# Fitting a minibinder to the helical face of a sigma-70 domain

A surface that mixes nonpolar side chains with charges of both signs poses a double problem: a partner must cover the hydrocarbon while compensating any polar group it takes away from water. The target here, an RNA polymerase sigma-70 region 2 domain-containing protein from a Clostridiaceae bacterium, presents such a surface to a 93-residue minibinder. All structures and binding effects below are computed, and only experiments could confirm them.

Target sequence: MNEREGQLLKMARNGNVKAFEELTAPHQRIVYNYLLLNCADEYEACRLSQDVFVRVFEMLISDAVDGDLFTCIYRTADEVRRQKAGASRMIS

Starting binder: MSEEEKKKIRIRGKLNGEEFEREFDLSDPEDRKEILEFFEELVEEEGKDGKEFILRVLMSPAFPLIMQAAGLSPEEQAEFYDKALEIAKKAKS

Initially, binder helix 3 lays Leu55, Leu58 and Met59 around target Cys46, while helix 4 covers target Val17, Phe20, Phe53, Val54 and Phe57. Binder helix 5 meets target Tyr43, Arg47 and Gln50. Each round alters the template, meaning the best design so far.

## Round 1: E5D/S60Y/K89V

With E5D/S60Y/K89V applied, predicted binding is greatly reduced. In the template, Glu5 grazes target Lys18, loop residue Ser60 lies near target Glu21, Gln28 and Gln50, and Lys89 rests on target Tyr43. The variant has no reliable placement. Tyrosine may crowd the loop, but the three effects cannot be separated.

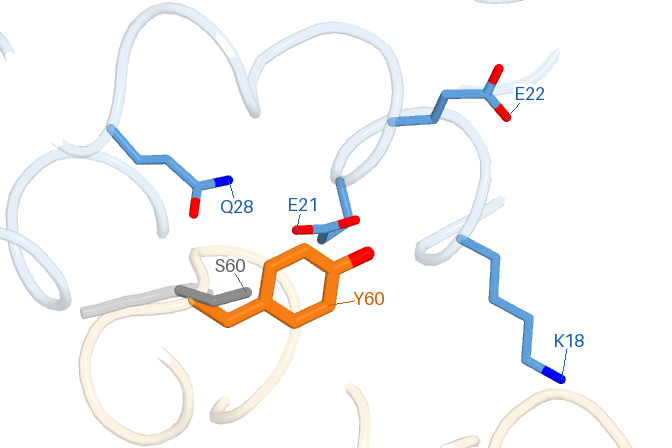
S60Y is overlaid on the template's pose, with the old side chain gray, the new one orange, and target Lys18, Glu21, Glu22 and Gln28 blue. Here and below, any dashes link polar atoms that lie close in one sampled model; the text goes by what most predictions agree on, which may be fewer bonds.

## Round 2: P64L

The P64L variant is predicted to bind far less avidly than the template. Binder Pro64, in helix 4, sits against target Gln50 and Val54. Leucine adds bulk and frees the backbone, but without a dependable model of the complex, the contacts cannot explain the loss.

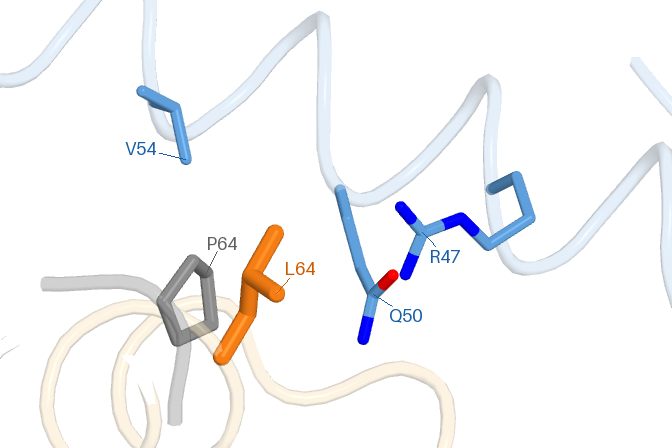
P64L appears with target Arg47, Gln50 and Val54.

## Round 3: P64L/Q68R

Set against the template, P64L/Q68R is predicted to bind tighter. Binder Leu64 keeps proline's partners, while Arg68 forms a salt bridge with target Glu58, which glutamine scarcely reached. Binder Met59 also gains a backbone-to-backbone hydrogen bond with target Gln50. Since P64L alone fares badly, Q68R accounts for the rescue, plausibly through charge pairing. Both substitutions enter the template.

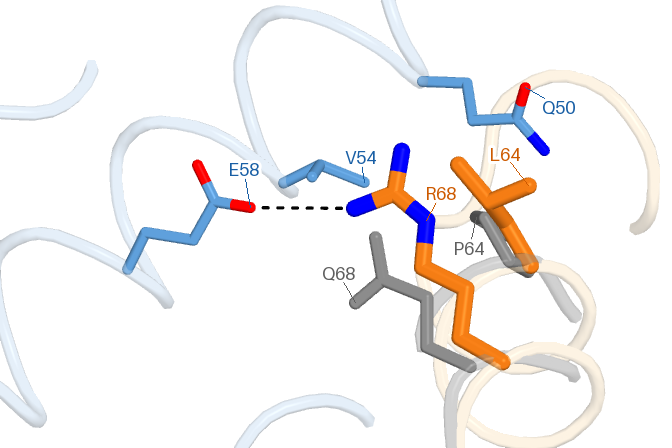
P64L/Q68R is shown with target Gln50, Val54 and Glu58.

## Round 4: A62R

The binder is altered by A62R, and its predicted grip is greatly loosened. Ala62, in binder helix 4, lies against target Glu21. Arginine might seem a natural partner for that acid, yet no credible complex emerges. Its length, or repulsion from nearby target Lys18, may be responsible.

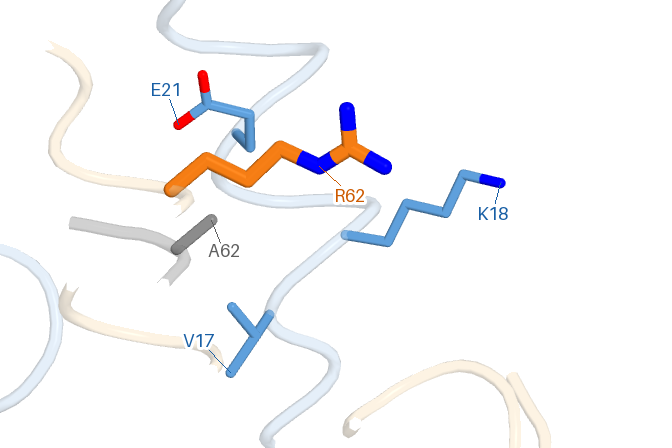
A62R is drawn beside target Val17, Lys18 and Glu21.

## Round 5: E52Q/L64Y/L65I

Provided E52Q/L64Y/L65I is present, the binder's hold is expected to loosen sharply. The substitutions neutralize binder Glu52, the salt-bridge partner of target Arg29, enlarge the residue facing target Gln50 and Val54, and reshape the one covering target Val17, Val54 and Phe57. Any could be costly, and the variant's position is too uncertain to tell which.

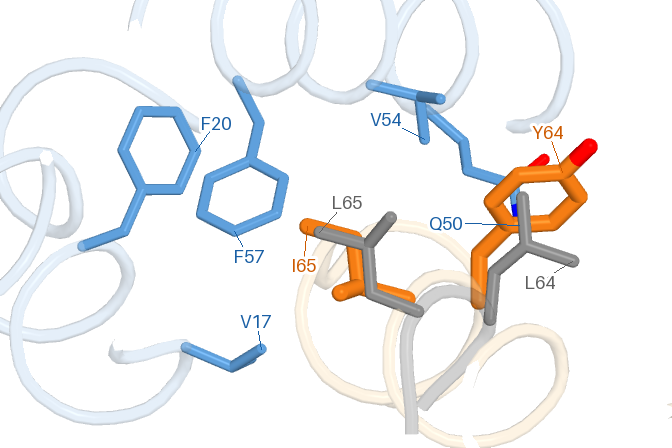
L64Y/L65I appears among target Val17, Phe20, Gln50, Val54 and Phe57.

## Round 6: K89L

K89L leaves the predicted hold much looser than the template's. Lys89, in binder helix 5, leans on target Tyr43. Lysine can offer an aromatic ring both a flexible hydrocarbon chain and a positive charge, which leucine may imitate poorly, although no trustworthy structure is available to show this.

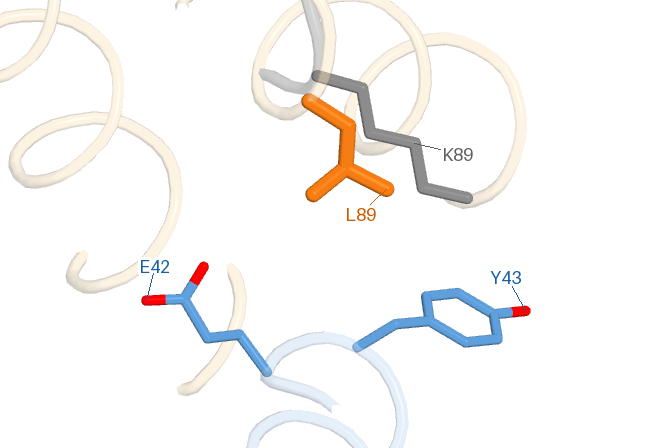
K89L is shown near target Glu42 and Tyr43.

## Round 7: R56I

With R56I applied, computed binding is strongly reduced. Arg56, in binder helix 3, lies close to target Arg29, so removing its charge looks helpful. However, isoleucine only brushes that residue, and the backbone bond between binder Met59 and target Gln50 disappears. That loss may outweigh any relief from repulsion.

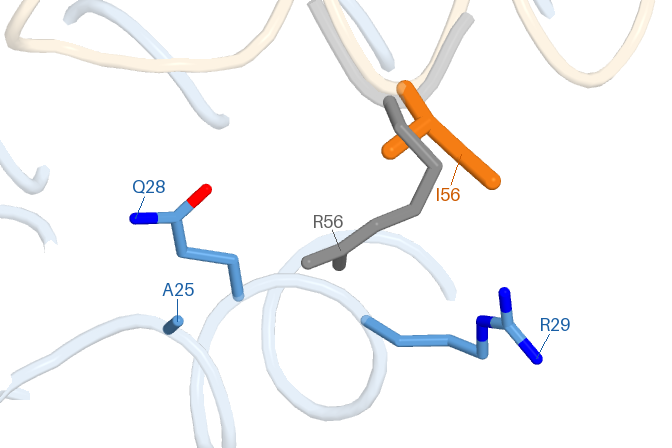
R56I appears with target Ala25, Gln28 and Arg29.

## Round 8: L55I

The L55I variant is expected to bind far less avidly than the template. In binder helix 3, isoleucine retains leucine's contacts with target Glu42, Tyr43 and Cys46 and adds Tyr32, while binder Glu5 gains a salt bridge to target Lys18. These apparent gains do not explain the result: added contacts need not mean a better fit.

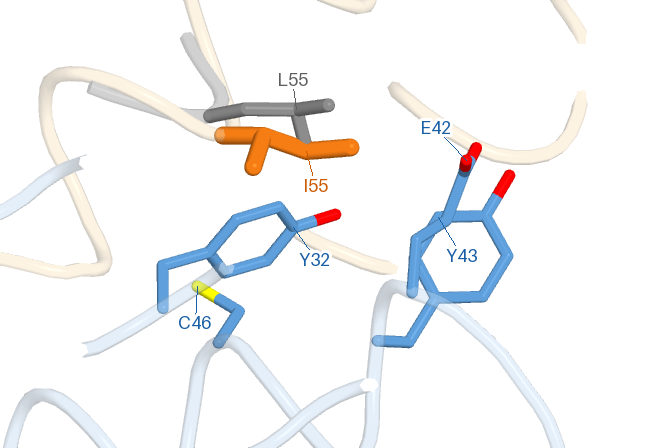
L55I is drawn among target Tyr32, Glu42, Tyr43 and Cys46.

## Round 9: Y81F

Compared directly, Y81F and the template are predicted to bind about the same. In the current template, Tyr81 of helix 5 lies against target Arg47 and hydrogen-bonds to its backbone. Phenylalanine loses that bond and settles against target Gln50, suggesting that the hydroxyl is dispensable. The template keeps tyrosine.

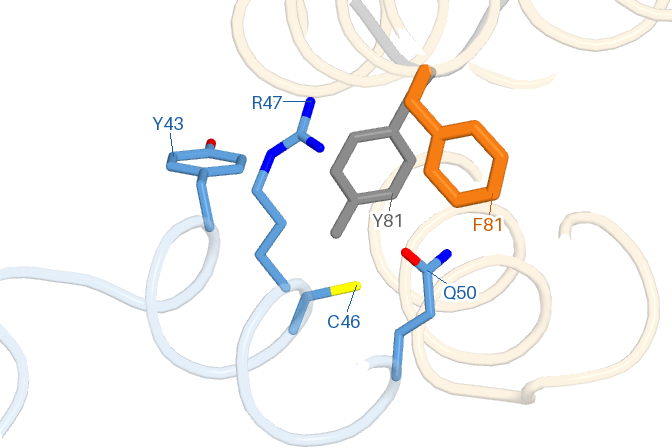
Y81F is shown with target Tyr43, Cys46, Arg47 and Gln50.

## Round 10: K89R

The binder is altered by K89R, which greatly loosens its modelled grip. The contact of binder Lys89 with target Tyr43 gives way to an unresolved complex. Positive charge alone is apparently insufficient here, and the broad guanidinium group may fit less well than lysine's slender tip.

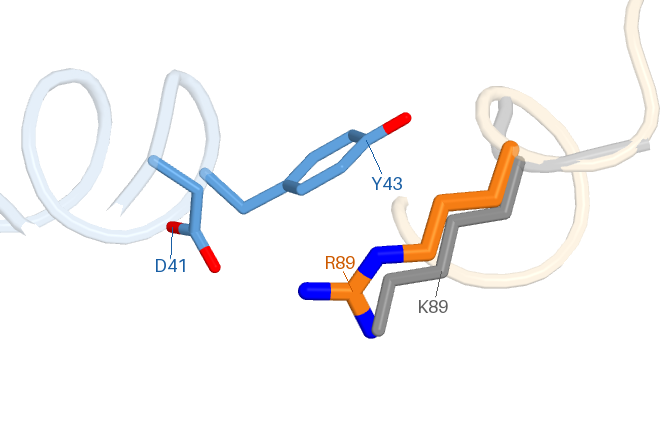
K89R is overlaid on the template's pose beside target Asp41 and Tyr43.

## Round 11: E52L

Provided E52L is present, the hold is predicted to loosen markedly. Leucine cannot reproduce the salt bridge from binder Glu52 to target Arg29, and the variant finds no convincing orientation. This isolated substitution suggests that the carboxylate matters, consistent with round 5.

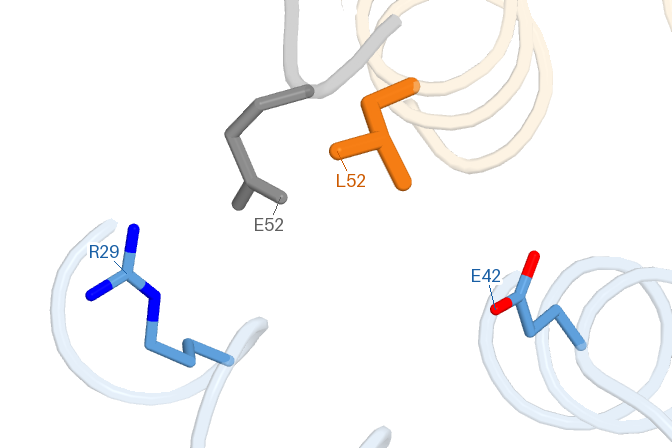
E52L appears with target Arg29 and Glu42.

## Round 12: E5M/L65V

E5M/L65V leaves the computed hold far looser than the template's. Glu5, in binder helix 1, has a backbone hydrogen bond with target Lys18, while binder Leu65 covers target Val17, Val54 and Phe57. Valine may be too short to span that patch, but the new contacts are uncertain and methionine could share the blame.

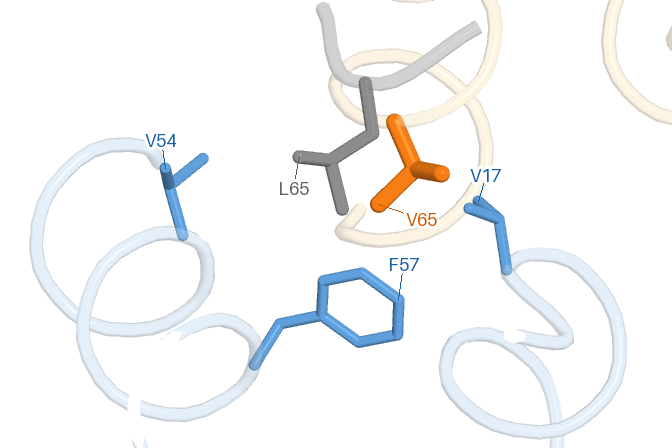
L65V is superimposed on the template's pose with target Val17, Val54 and Phe57.

## Round 13: P61R

With P61R applied, predicted binding falls steeply. Pro61, at the start of binder helix 4, nestles against target Phe20 and Phe53. A compact nonpolar ring suits these aromatics, whereas arginine probably brings excess length and a charge that is costly to bury. No well-defined complex results.

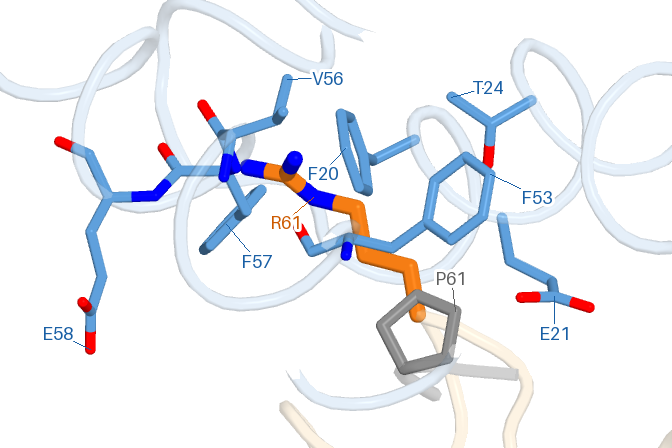
P61R is overlaid on the template's pose near target Phe20, Glu21, Phe53 and Phe57.

## Round 14: R56N/L64Q

The R56N/L64Q variant is predicted to bind less avidly than the template. Binder Asn56 replaces a like-charge encounter with a hydrogen bond to target Arg29. Binder Gln64 keeps leucine's contacts and hydrogen-bonds to target Gln50, while binder Lys51 gains contact with target Tyr43. None of this explains the decline, though new hydrogen bonds may fail to repay the cost of displacing water.

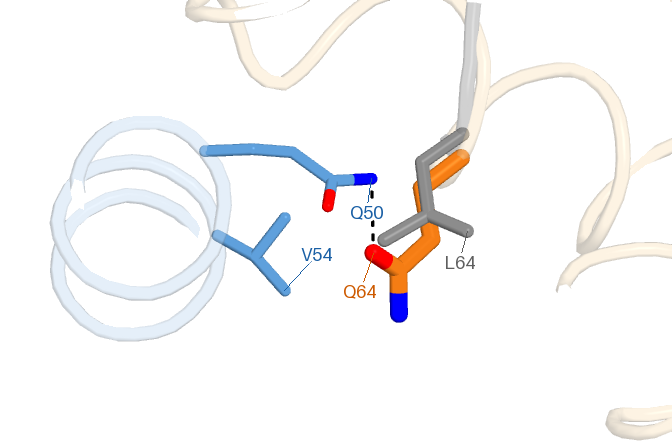
L64Q is shown against target Gln50 and Val54.

## Round 15: L55R/M59I

Weighed against the template, L55R/M59I is predicted to bind much more weakly. Binder Leu55 and Met59 both cover target Cys46, and the methionine also touches target Gln28 and Tyr32 and makes backbone hydrogen bonds with target Ser49 and Gln50. The variant cannot be placed reliably. Either a buried charge or branching near the backbone could upset this close fit.

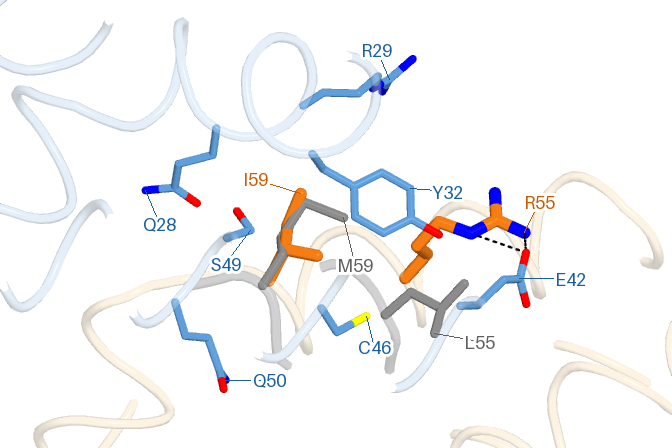
L55R/M59I appears among target Gln28, Tyr32, Glu42, Cys46, Ser49 and Gln50.

## Round 16: Y81E

The binder is altered by Y81E, and its predicted grip is thereby tightened. Glutamate exchanges tyrosine's contacts with target Arg47 for a hydrogen bond to target Gln50. Phenylalanine reaches the same glutamine without benefit, so a carboxylate may complement the amide better than a ring does. Y81E joins the template.

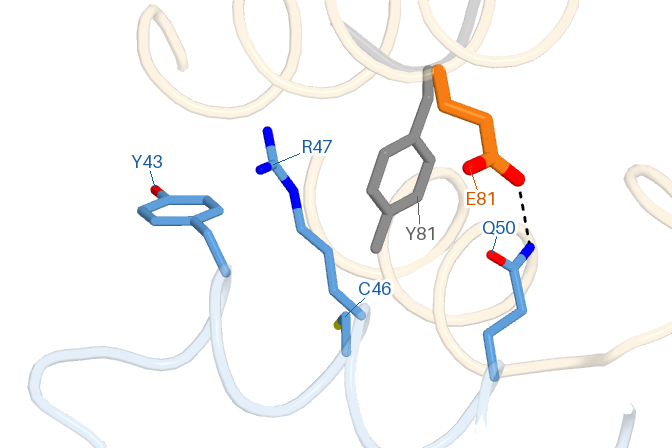
Y81E is drawn with target Tyr43, Cys46, Arg47 and Gln50.

## Round 17: E5D/A62L/L85M

Provided E5D/A62L/L85M is present, the hold is expected to tighten. Binder Asp5 preserves the backbone bond with target Lys18. Binder Leu62 adds target Lys18 to alanine's contact with Glu21, and Met85 in helix 5 adds target Arg47 to leucine's contact with Tyr43. Binder Ser60 also gains a hydrogen bond to target Glu21. Covering the hydrocarbon stems of charged residues may help, but no substitution can be credited alone. All three are carried forward.

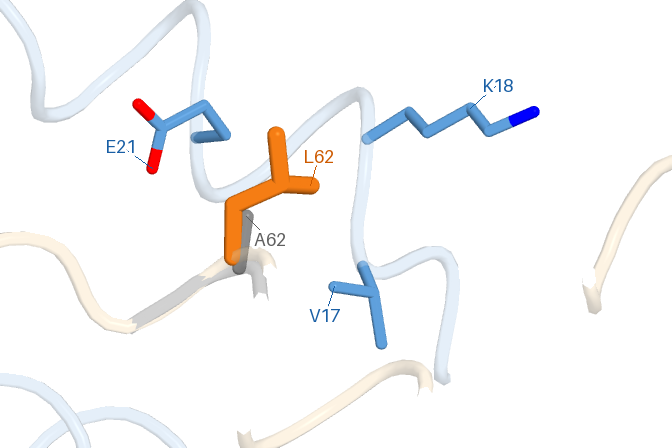
A62L is shown beside target Val17, Lys18 and Glu21.

## Round 18: L62R/K89A

L62R/K89A leaves the predicted hold much looser than the new template's. Arginine replaces the leucine lying against target Lys18 and Glu21, while alanine removes most of the side chain that meets target Tyr43. The bound arrangement becomes uncertain. Both positions have been sensitive before, so either could contribute.

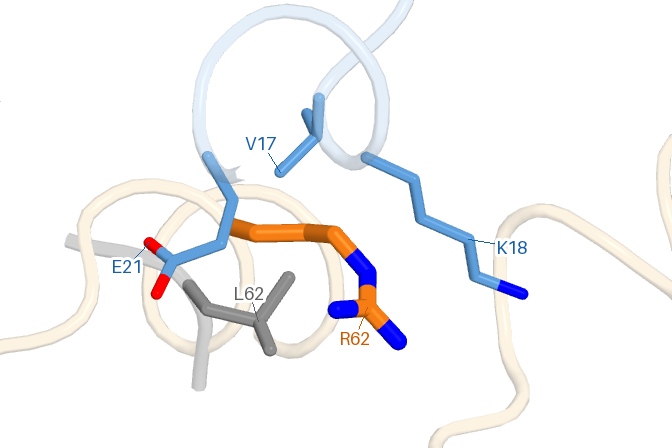
L62R is overlaid on the template's pose with target Val17, Lys18 and Glu21.

## Round 19: K51E/L58R

With K51E/L58R applied, modelled binding is greatly reduced. In binder helix 3, Lys51 pairs with target Glu42 and Leu58 touches target Cys46. Charge reversal could turn attraction into repulsion, and arginine could disrupt the nonpolar contact. No reliable structure or single substitution distinguishes these possibilities, and the template stands.

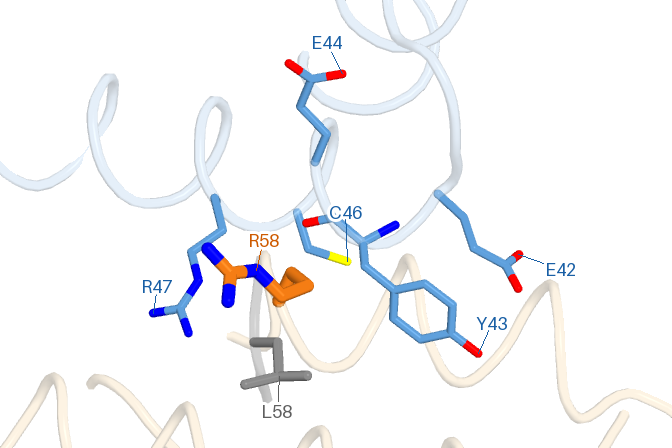
L58R is superimposed on the template's pose near target Glu42, Tyr43, Cys46 and Arg47.

## The resulting design

The best design is the template from round 17, carrying E5D/A62L/P64L/Q68R/Y81E/L85M. It is predicted to bind far better than the starting binder, and its interface is modelled with confidence.

Final binder: MSEEDKKKIRIRGKLNGEEFEREFDLSDPEDRKEILEFFEELVEEEGKDGKEFILRVLMSPLFLLIMRAAGLSPEEQAEFEDKAMEIAKKAKS

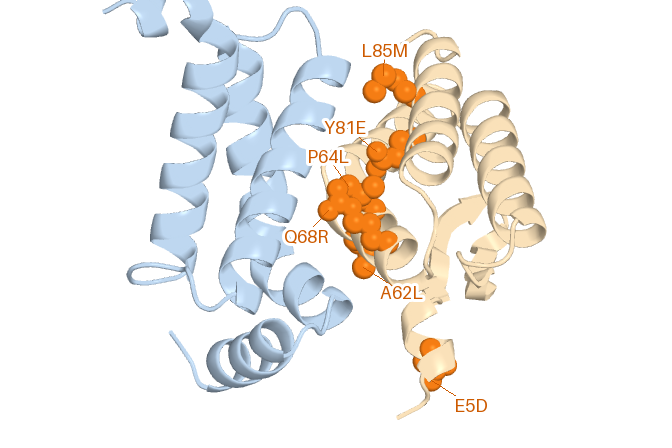
The final complex shows the target in pale blue and the binder in pale orange, with side chains that differ from the start as orange spheres.

## What this target asks of a binder

The predictions favor two nonpolar clusters. Binder Leu55, Leu58 and Met59 gather around target Cys46, while binder Pro61, Leu65 and Ile66 cover the target's valines and phenylalanines. Shape appears to matter alongside hydrophobicity, since even isoleucine is a poor replacement for binder Leu55.

Around these clusters, the favored design pairs opposite charges: binder Lys51, Glu52, Arg68 and Asp82 meet target Glu42, Arg29, Glu58 and Arg47, respectively. Binder Ser60 and Glu81 supply hydrogen bonds to target Glu21 and Gln50. Binder Leu64 is favored only in the company of Arg68, and the support for Asp5, Leu62 and Met85 applies to them as a set.

The predictions argue against arginine at binder positions 61 and 62, against removing the acid at 52, and against replacing the lysine at 89 that rests on target Tyr43. They also favor keeping binder Arg56 despite its like-charged neighbor, a caution against judging a substitution by one contact alone.